Nanobody variants against the DNA sulfur modification protein DndE

This site on DndE from Bacteroidota presents a largely nonpolar surface of helices and loops, mixed with charged side chains, hydroxyls and backbone groups. A binder has to cover that surface while leaving the polar groups with hydrogen-bond partners. The structures and binding effects described here are computed estimates that experiments would have to confirm.

Target sequence: MFSNIRTSLANKEIITSLTNKLNLGTENIISRIAFAYSVSSDKQLELKDIKDSKGKEYNAKVLFGEYTDYYIAIIALQYGIYAHDKDIGRYVKMHVDDGLELLNQEFQSNHNTTGFEFIASKMLI

Starting nanobody: QLQLVESGGGLVQAGGSMRLSCAASRNVVGYVMGWHRQAPGKQRELVAKIFGSSTYYADSVKGRFTISRDNTKNTVYLQMNSLKVEDTAVYYCAAADILIWISYWGQGTQVTVSS

The predicted pose of the binder on its target:
Amino acid sequence: MFSNIRTSLANKEIITSLTNKLNLGTENIISRIAFAYSVSSDKQLELKDIKDSKGKEYNAKVLFGEYTDYYIAIIALQYGIYAHDKDIGRYVKMHVDDGLELLNQEFQSNHNTTGFEFIASKMLI
Amino acid sequence: QLQLVESGGGLVQAGGSMRLSCAASRNVVGYVMGWHRQAPGKQRELVAKIFGSSTYYADSVKGRFTISRDNTKNTVYLQMNSLKVEDTAVYYCAAADILIWISYWGQGTQVTVSS
């Protein structure tokens, strides 16, 4: 189980903005959706590109709730590491940051859709 | 856990029509429901998806296929008209809860379009 992770500073304001605009729940729910979106793109992130950790803090239970083992297994499989690897939390943080940035950029282009419709458009692709 | 069971596939002549059904084991109102297909030797591709009143179609099927849902029966449908040989594939029903992003998939149903 990874320790607490922190988003980048830039994403602190993005989390607040998306939470208010999407109306899908609390900030941890928005960050969870962002993580899932980033991972769904099947991209490989490089640890050397990790951003600052001056933003919003999450532990595994707050970020993933009862689905913690599922999301950790996805990261472990994607990066070929064990679920207890010291880098699990770093990859989790990186995908949260990536997903928040992607959703923020893309939502600016889709101003006239509901939060539910916007997120649904990114699912099952 | 959510289970999805597809039905309605089979053999049909080009130009014909077919309706696929996907029965969900419980209420799926908060889910994005979709149909994907996989032809031999190809990657699985999105065909159509539905959430609430919003629908999305792949360009290759737009105008020919219609996705719909009946929430009282926990069932999602794919009406396929003007079928082409290139529509031959295994068709999979999929569902994902919008808030948790865990996806569920059916076992698939074969659609074969003969010329």
């Amino acid at each position: 189980m990874f320790s607490n992770i922190r988003t980048s500073l830039a994403n602190k304001e993005i989390i607040t903005s998306l939470t208010n605009k999407l109306n899908l729940g609390t900030e941890n729910i928005i960050s969870r959706i962002a993580f899932a979106y980033s991972v769904s793109s099947d991209k490989q992130l490089e640890l050397k590109d990790i951003k600052d950790s001056k933003g919003k803090e999450y532990n595994a239970k707050v970020l993933f709730g009862e689905y913690t083992d599922y999301y950790i297994a996805i990261i472990a499989l994607q990066y070929g590491i064990y679920a207890h690897d010291k880098d699990i939390g770093r990859y989790v943080k990186m995908h949260v940051d990536d997903g928040l940035e992607l959703l923020n950029q893309e939502f600016q282009s889709n101003h006239n859709t509901t939060g539910f419709e916007f997120i649904a458009s990114k699912m099952l692709i | 856990q959510l289970q999805l069971v597809e039905s309605g596939g089979g053999l049909v002549q080009a130009g014909g029509s077919m309706r696929l059904s996907c029965a969900a084991s419980r209420n799926v109102v908060g889910y994005v429901m979709g149909w994907h297909r996989q032809a031999p030797g190809k990657q699985r591709e999105l065909v159509a998806k539905i959430f609430g009143s919003s629908t999305y179609y792949a360009d290759s099927v737009k105008g020919r296929f219609t996705i719909s849902r009946d929430n009282t029966k926990n069932t999602v449908y794919l009406q396929m008209n003007s079928l082409k040989v290139e529509d031959t594939a295994v068709y999979y029903c999929a569902a994902a809860d919008i808030l948790i992003w865990i996806s569920y998939w059916g076992q698939g149903t074969q659609v074969t379009v003969s010329s």

Residues are numbered sequentially along each chain, without an antibody numbering scheme. Each mutant is made from the running best, initially the starting nanobody, and compared with it.

The first mutant, I102->N, replaces a CDR3 isoleucine that rests against target Y67 and Y70. With this edit, the complex is predicted to form far less readily. No reliable bound arrangement emerges, but a polar amide is plausibly a poor partner for these aromatic rings.

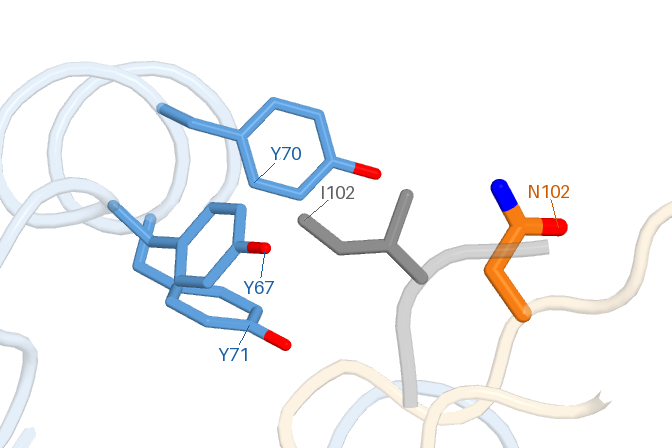
Binder edit I102->N near target Y67, Y70 and Y71, with the old side chain gray, the new one orange and target residues blue. Here and below, any dashes link polar atoms that lie close in one sampled model; the text counts only contacts that most of the models share.

L99->T changes a CDR3 leucine that touches target L24. Binding is presumably much reduced. The mutant cannot be placed on the target with confidence; the short, branched threonine may fail to reach the surface that leucine covers.

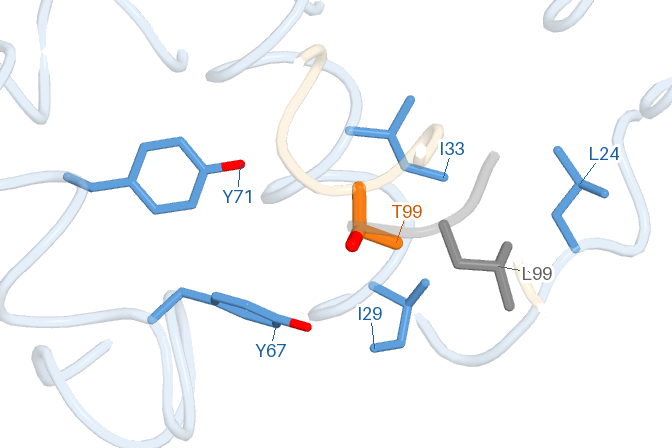
Binder edit L99->T near target L24, I29 and I33.

V32->L enlarges a CDR1 valine lying against target A120, M123 and L124. The edit likely disfavors complex formation strongly. Its bound geometry is uncertain, though the longer side chain may crowd a closely fitted spot.

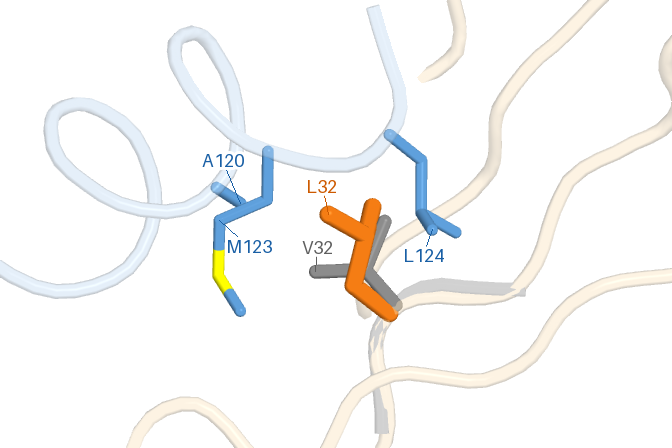
Binder edit V32->L, laid onto the earlier design's pose, with target A120, M123 and L124.

L99->Y puts an aromatic residue in place of the leucine beside target L24. The complex is expected to form far more readily, and this mutant becomes the running best. Y99 hydrogen-bonds to the backbone of target L24 and contacts L24, I29 and I33, suggesting that the ring fills a nonpolar patch while the hydroxyl anchors it. Elsewhere, binder V32 and H36 gain target I125, and binder S53 bonds to target E117. Binder V32 loses target M123 and L124, and binder A94 also loses L124.

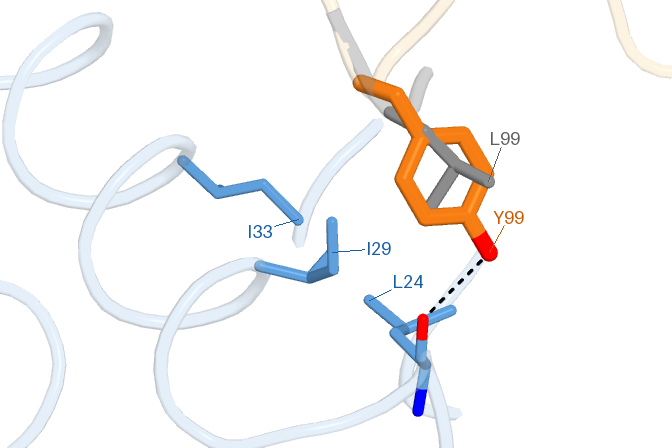
Binder edit L99->Y with target L24, I29 and I33.

F51->Y adds a hydroxyl to a CDR2 ring that contacts target F116, E117 and A120. With this edit applied, predicted binding is reduced. Y51 keeps F116 and E117 but loses A120, while binder W105 picks up target I125. Accommodating the hydroxyl may displace the ring.

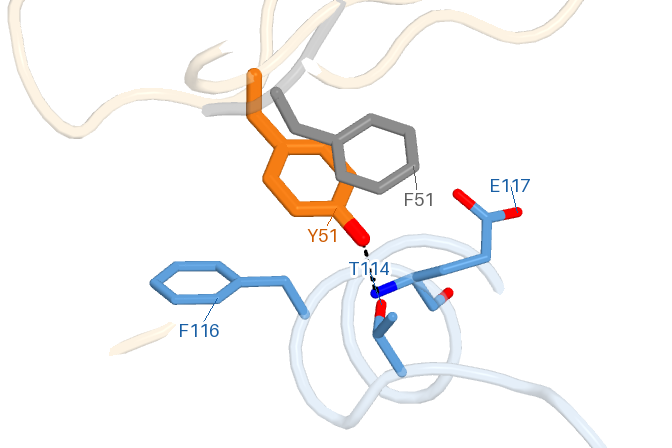
Binder edit F51->Y, with the old binder laid onto the new pose, near target T114, F116 and E117.

W101->I exchanges the CDR3 tryptophan that spans target A36, Y37, S40, I119, K122 and M123. This likely disfavors complex formation by a wide margin. I101 reaches only A36, and contacts from binder S53 to target E117 and from binder I102 to target Y67 disappear. Isoleucine appears too small to bridge the helices.

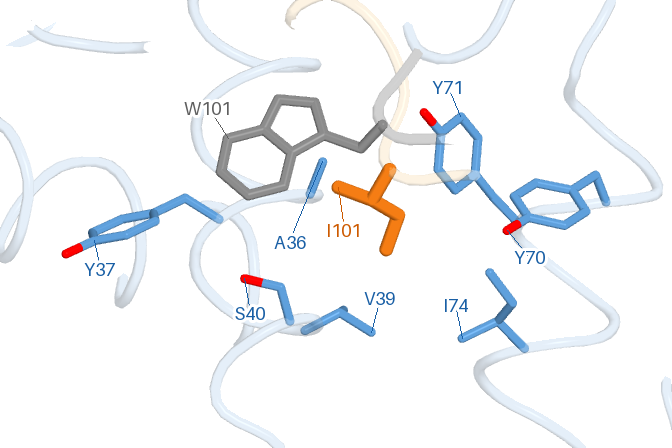
Binder edit W101->I near target A36, Y37 and S40.

Y99->F removes the hydroxyl from the binder tyrosine that bonds to the target L24 backbone and touches L24, I29 and I33. The modelled complex forms far less readily. No dependable structure is obtained, but the comparison suggests that a ring here needs its hydrogen bond. The earlier threonine also carries a hydroxyl, but probably lacks the reach.

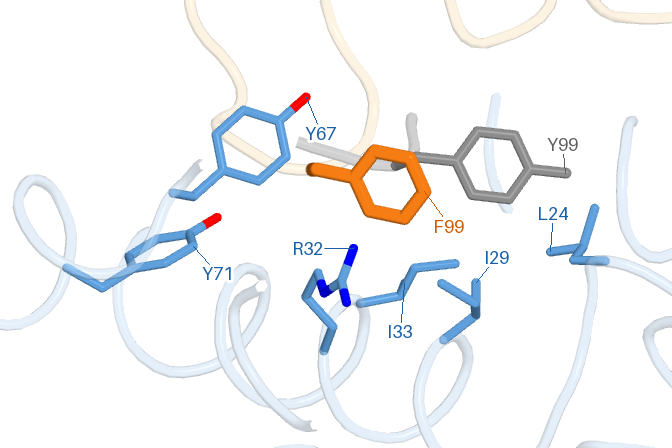
Binder edit Y99->F near target L24, I29, R32 and I33.

I102->L moves the branch point of the binder side chain that meets target Y67 and Y70. Binding is presumably reduced. L102 only grazes Y70, and binder S54 loses its hydrogen bond to target E117. Since the two residues are isomers, shape seems to matter as well as hydrophobicity.

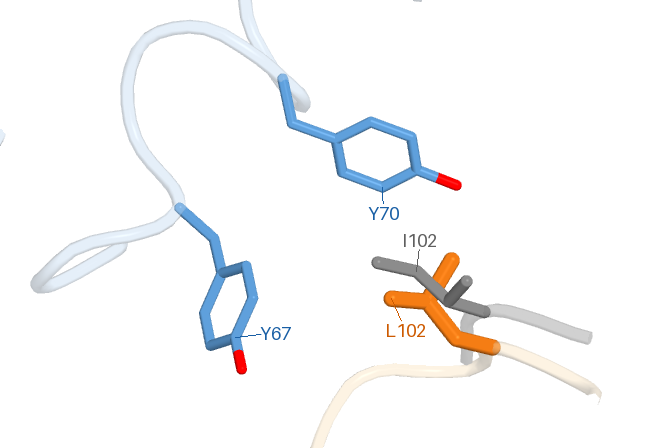
Binder edit I102->L with target Y67 and Y70.

I102->M gives the same position, next to target Y67 and Y70, an unbranched chain. The edit likely disfavors complex formation. M102 makes only glancing contact with target Y70 and M123, and binder V32 loses target I125. Flexible methionine may sit less snugly against the rings than isoleucine does.

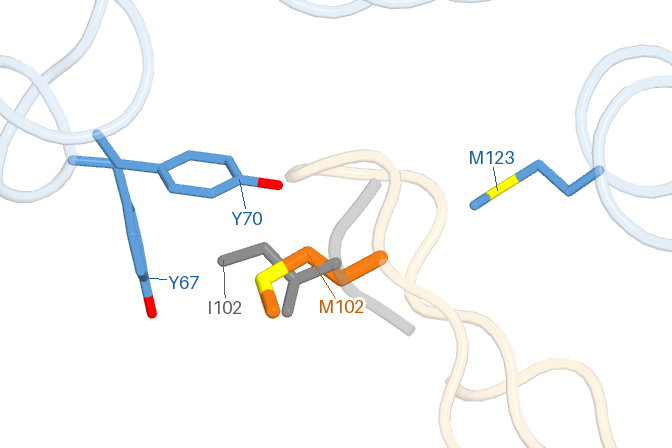
Binder edit I102->M with target Y67, Y70 and M123.

I98->Y alters a CDR3 isoleucine surrounded by target L24, F116, I119, A120 and M123. The complex is predicted to form much less readily. Y98 retains I119 and M123 and reaches target I33, but gives up the others. Binder V32 and H36 shift from target I125 to L124, and binder F51 loses target E117, so the ring may be forcing the interface to resettle.

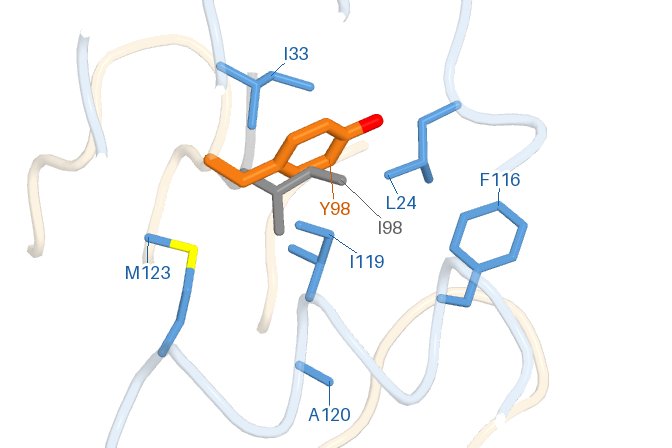
Binder edit I98->Y among target L24, I33, F116, I119, A120 and M123.

W101->Y substitutes a different aromatic for the binder tryptophan lying between target A36, Y37 and S40 and target I119, K122 and M123. Computed binding is greatly reduced. Y101 loses I119 and K122, binder V32 and H36 lose target I125 as contacts move to L124, and binder K49 no longer bonds to target A120. A single ring probably cannot fill the space of the indole.

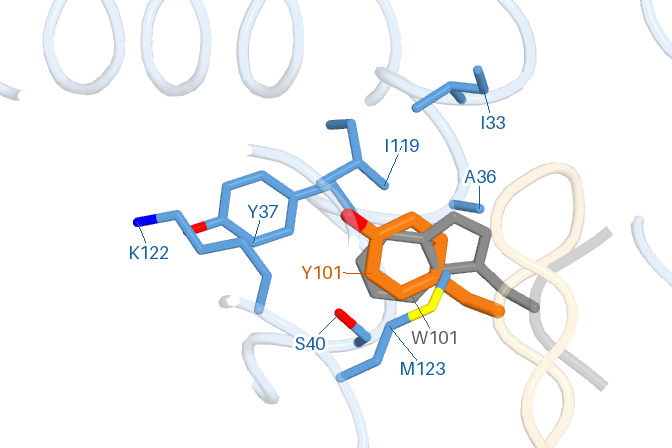
Binder edit W101->Y among target A36, Y37, S40, I119, K122 and M123.

S103->P changes a CDR3 serine that has no persistent contact with the target. The edit likely favors complex formation, and it joins Y99 in the running best. P103 merely brushes target Y70 and I125. Binder V32 gains target M123 and binder Y99 gains target F116, while binder I98 loses target L24 and binder S53 loses its bond to target E117. Direct contact explains little; proline may stiffen the loop in a suitable shape.

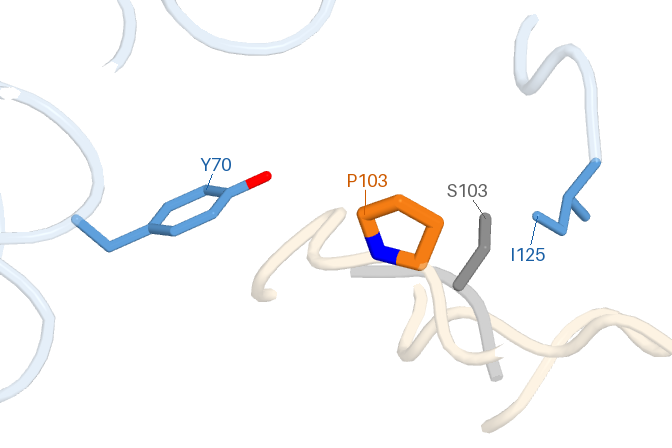
Binder edit S103->P with target Y70 and I125.

S54->Y replaces a CDR2 serine that hydrogen-bonds to target E117. The complex is expected to form more readily, so the edit is carried forward. Y54 lies across target E117, A120 and S121, and binder K49 now also rests against S121. The broader contact apparently outweighs the lost hydrogen bond.

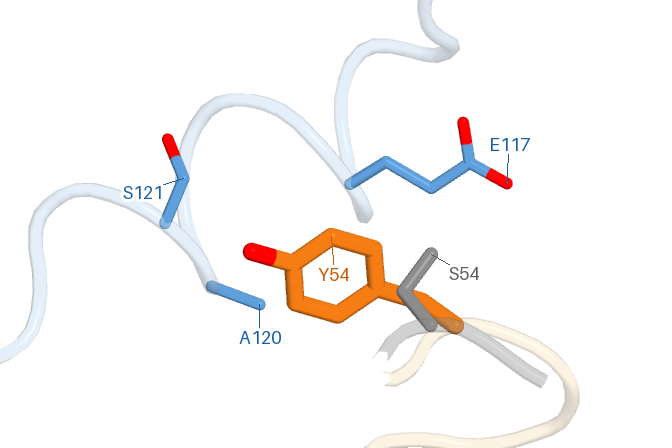
Binder edit S54->Y with target E117, A120 and S121.

S53->L changes the adjacent CDR2 serine, which by now only skims target E117. Binding is presumably maintained, and the running best keeps serine. L53 finds no lasting partner on the target, which suggests a peripheral position.

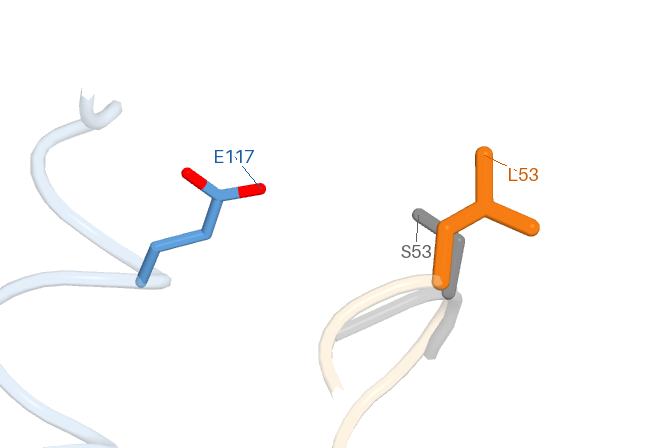
Binder edit S53->L near target E117.

W101->Y is now made in the binder carrying P103 and Y54, where the tryptophan contacts target I33, A36, Y37, S40, I119, K122 and M123. It likely disfavors complex formation strongly. Y101 gains a hydrogen bond to S40 but keeps contact only with A36, S40 and M123. The new bond seems unable to repay the lost nonpolar surface.

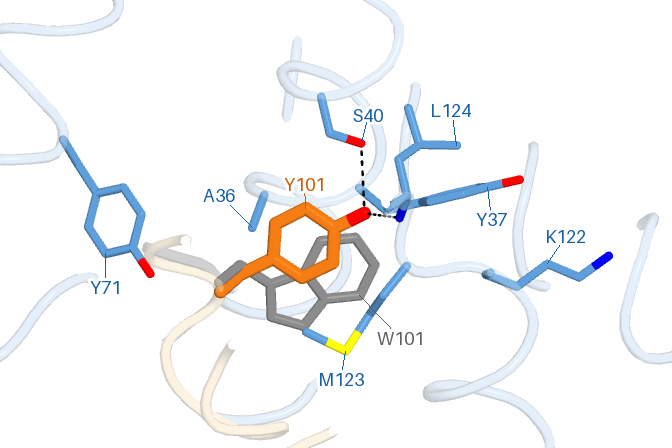
Binder edit W101->Y near target A36, Y37, S40, K122 and M123.

A96->S adds a hydroxyl to a CDR3 alanine that touches target I125. The complex is predicted to form about as readily, and the edit is not retained. S96 still meets I125, so either small side chain appears to fit.

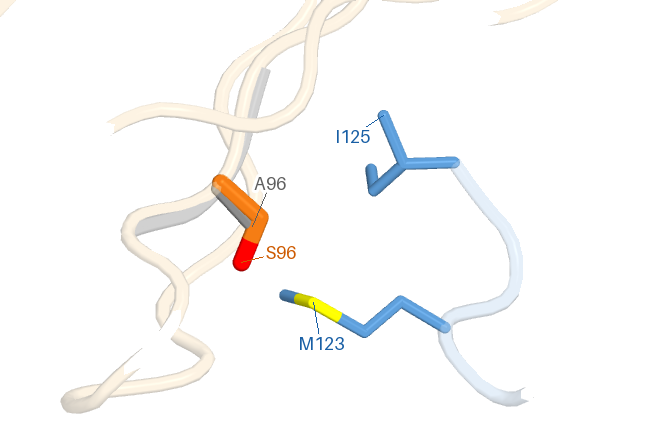
Binder edit A96->S with target M123 and I125.

The best design overall carries S54->Y + L99->Y + S103->P. It is predicted to bind far better than the start, and its interface is modelled with confidence.

Final sequence: QLQLVESGGGLVQAGGSMRLSCAASRNVVGYVMGWHRQAPGKQRELVAKIFGSYTYYADSVKGRFTISRDNTKNTVYLQMNSLKVEDTAVYYCAAADIYIWIPYWGQGTQVTVSS

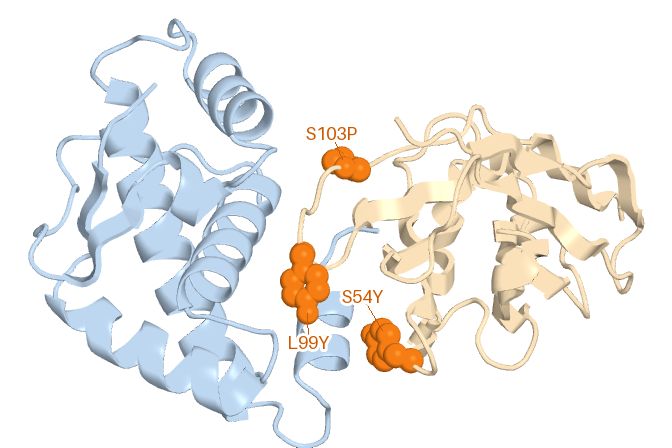
The whole final complex, with the target pale blue, the binder pale orange and side chains that differ from the start as orange spheres.

The predictions favor a binder whose CDR3 closely matches the target's nonpolar surface. Binder position 101 prefers tryptophan, broad enough to reach from target A36 and Y37 to I119 and M123. Position 99 prefers tyrosine, which combines nonpolar contact with a hydrogen bond to the target L24 backbone. Isoleucine is preferred at 98, against target F116 and I119, and at 102, against target Y67 and Y70, with proline following at 103.

Around this core, the predictions favor binder V32, F51 and Y54 along the target's C-terminal segment, while positions 53 and 96 tolerate the edits tried. Binder K49 bonds to the backbone of target A120, S121 and M123, and the backbone of binder I100 bonds to target Y71, although no mutant tests either residue. The changes to avoid in the binder are extra bulk at 32 or 98, a hydroxyl on the ring at 51, threonine or phenylalanine at 99, a smaller side chain at 101, and a polar or differently shaped one at 102.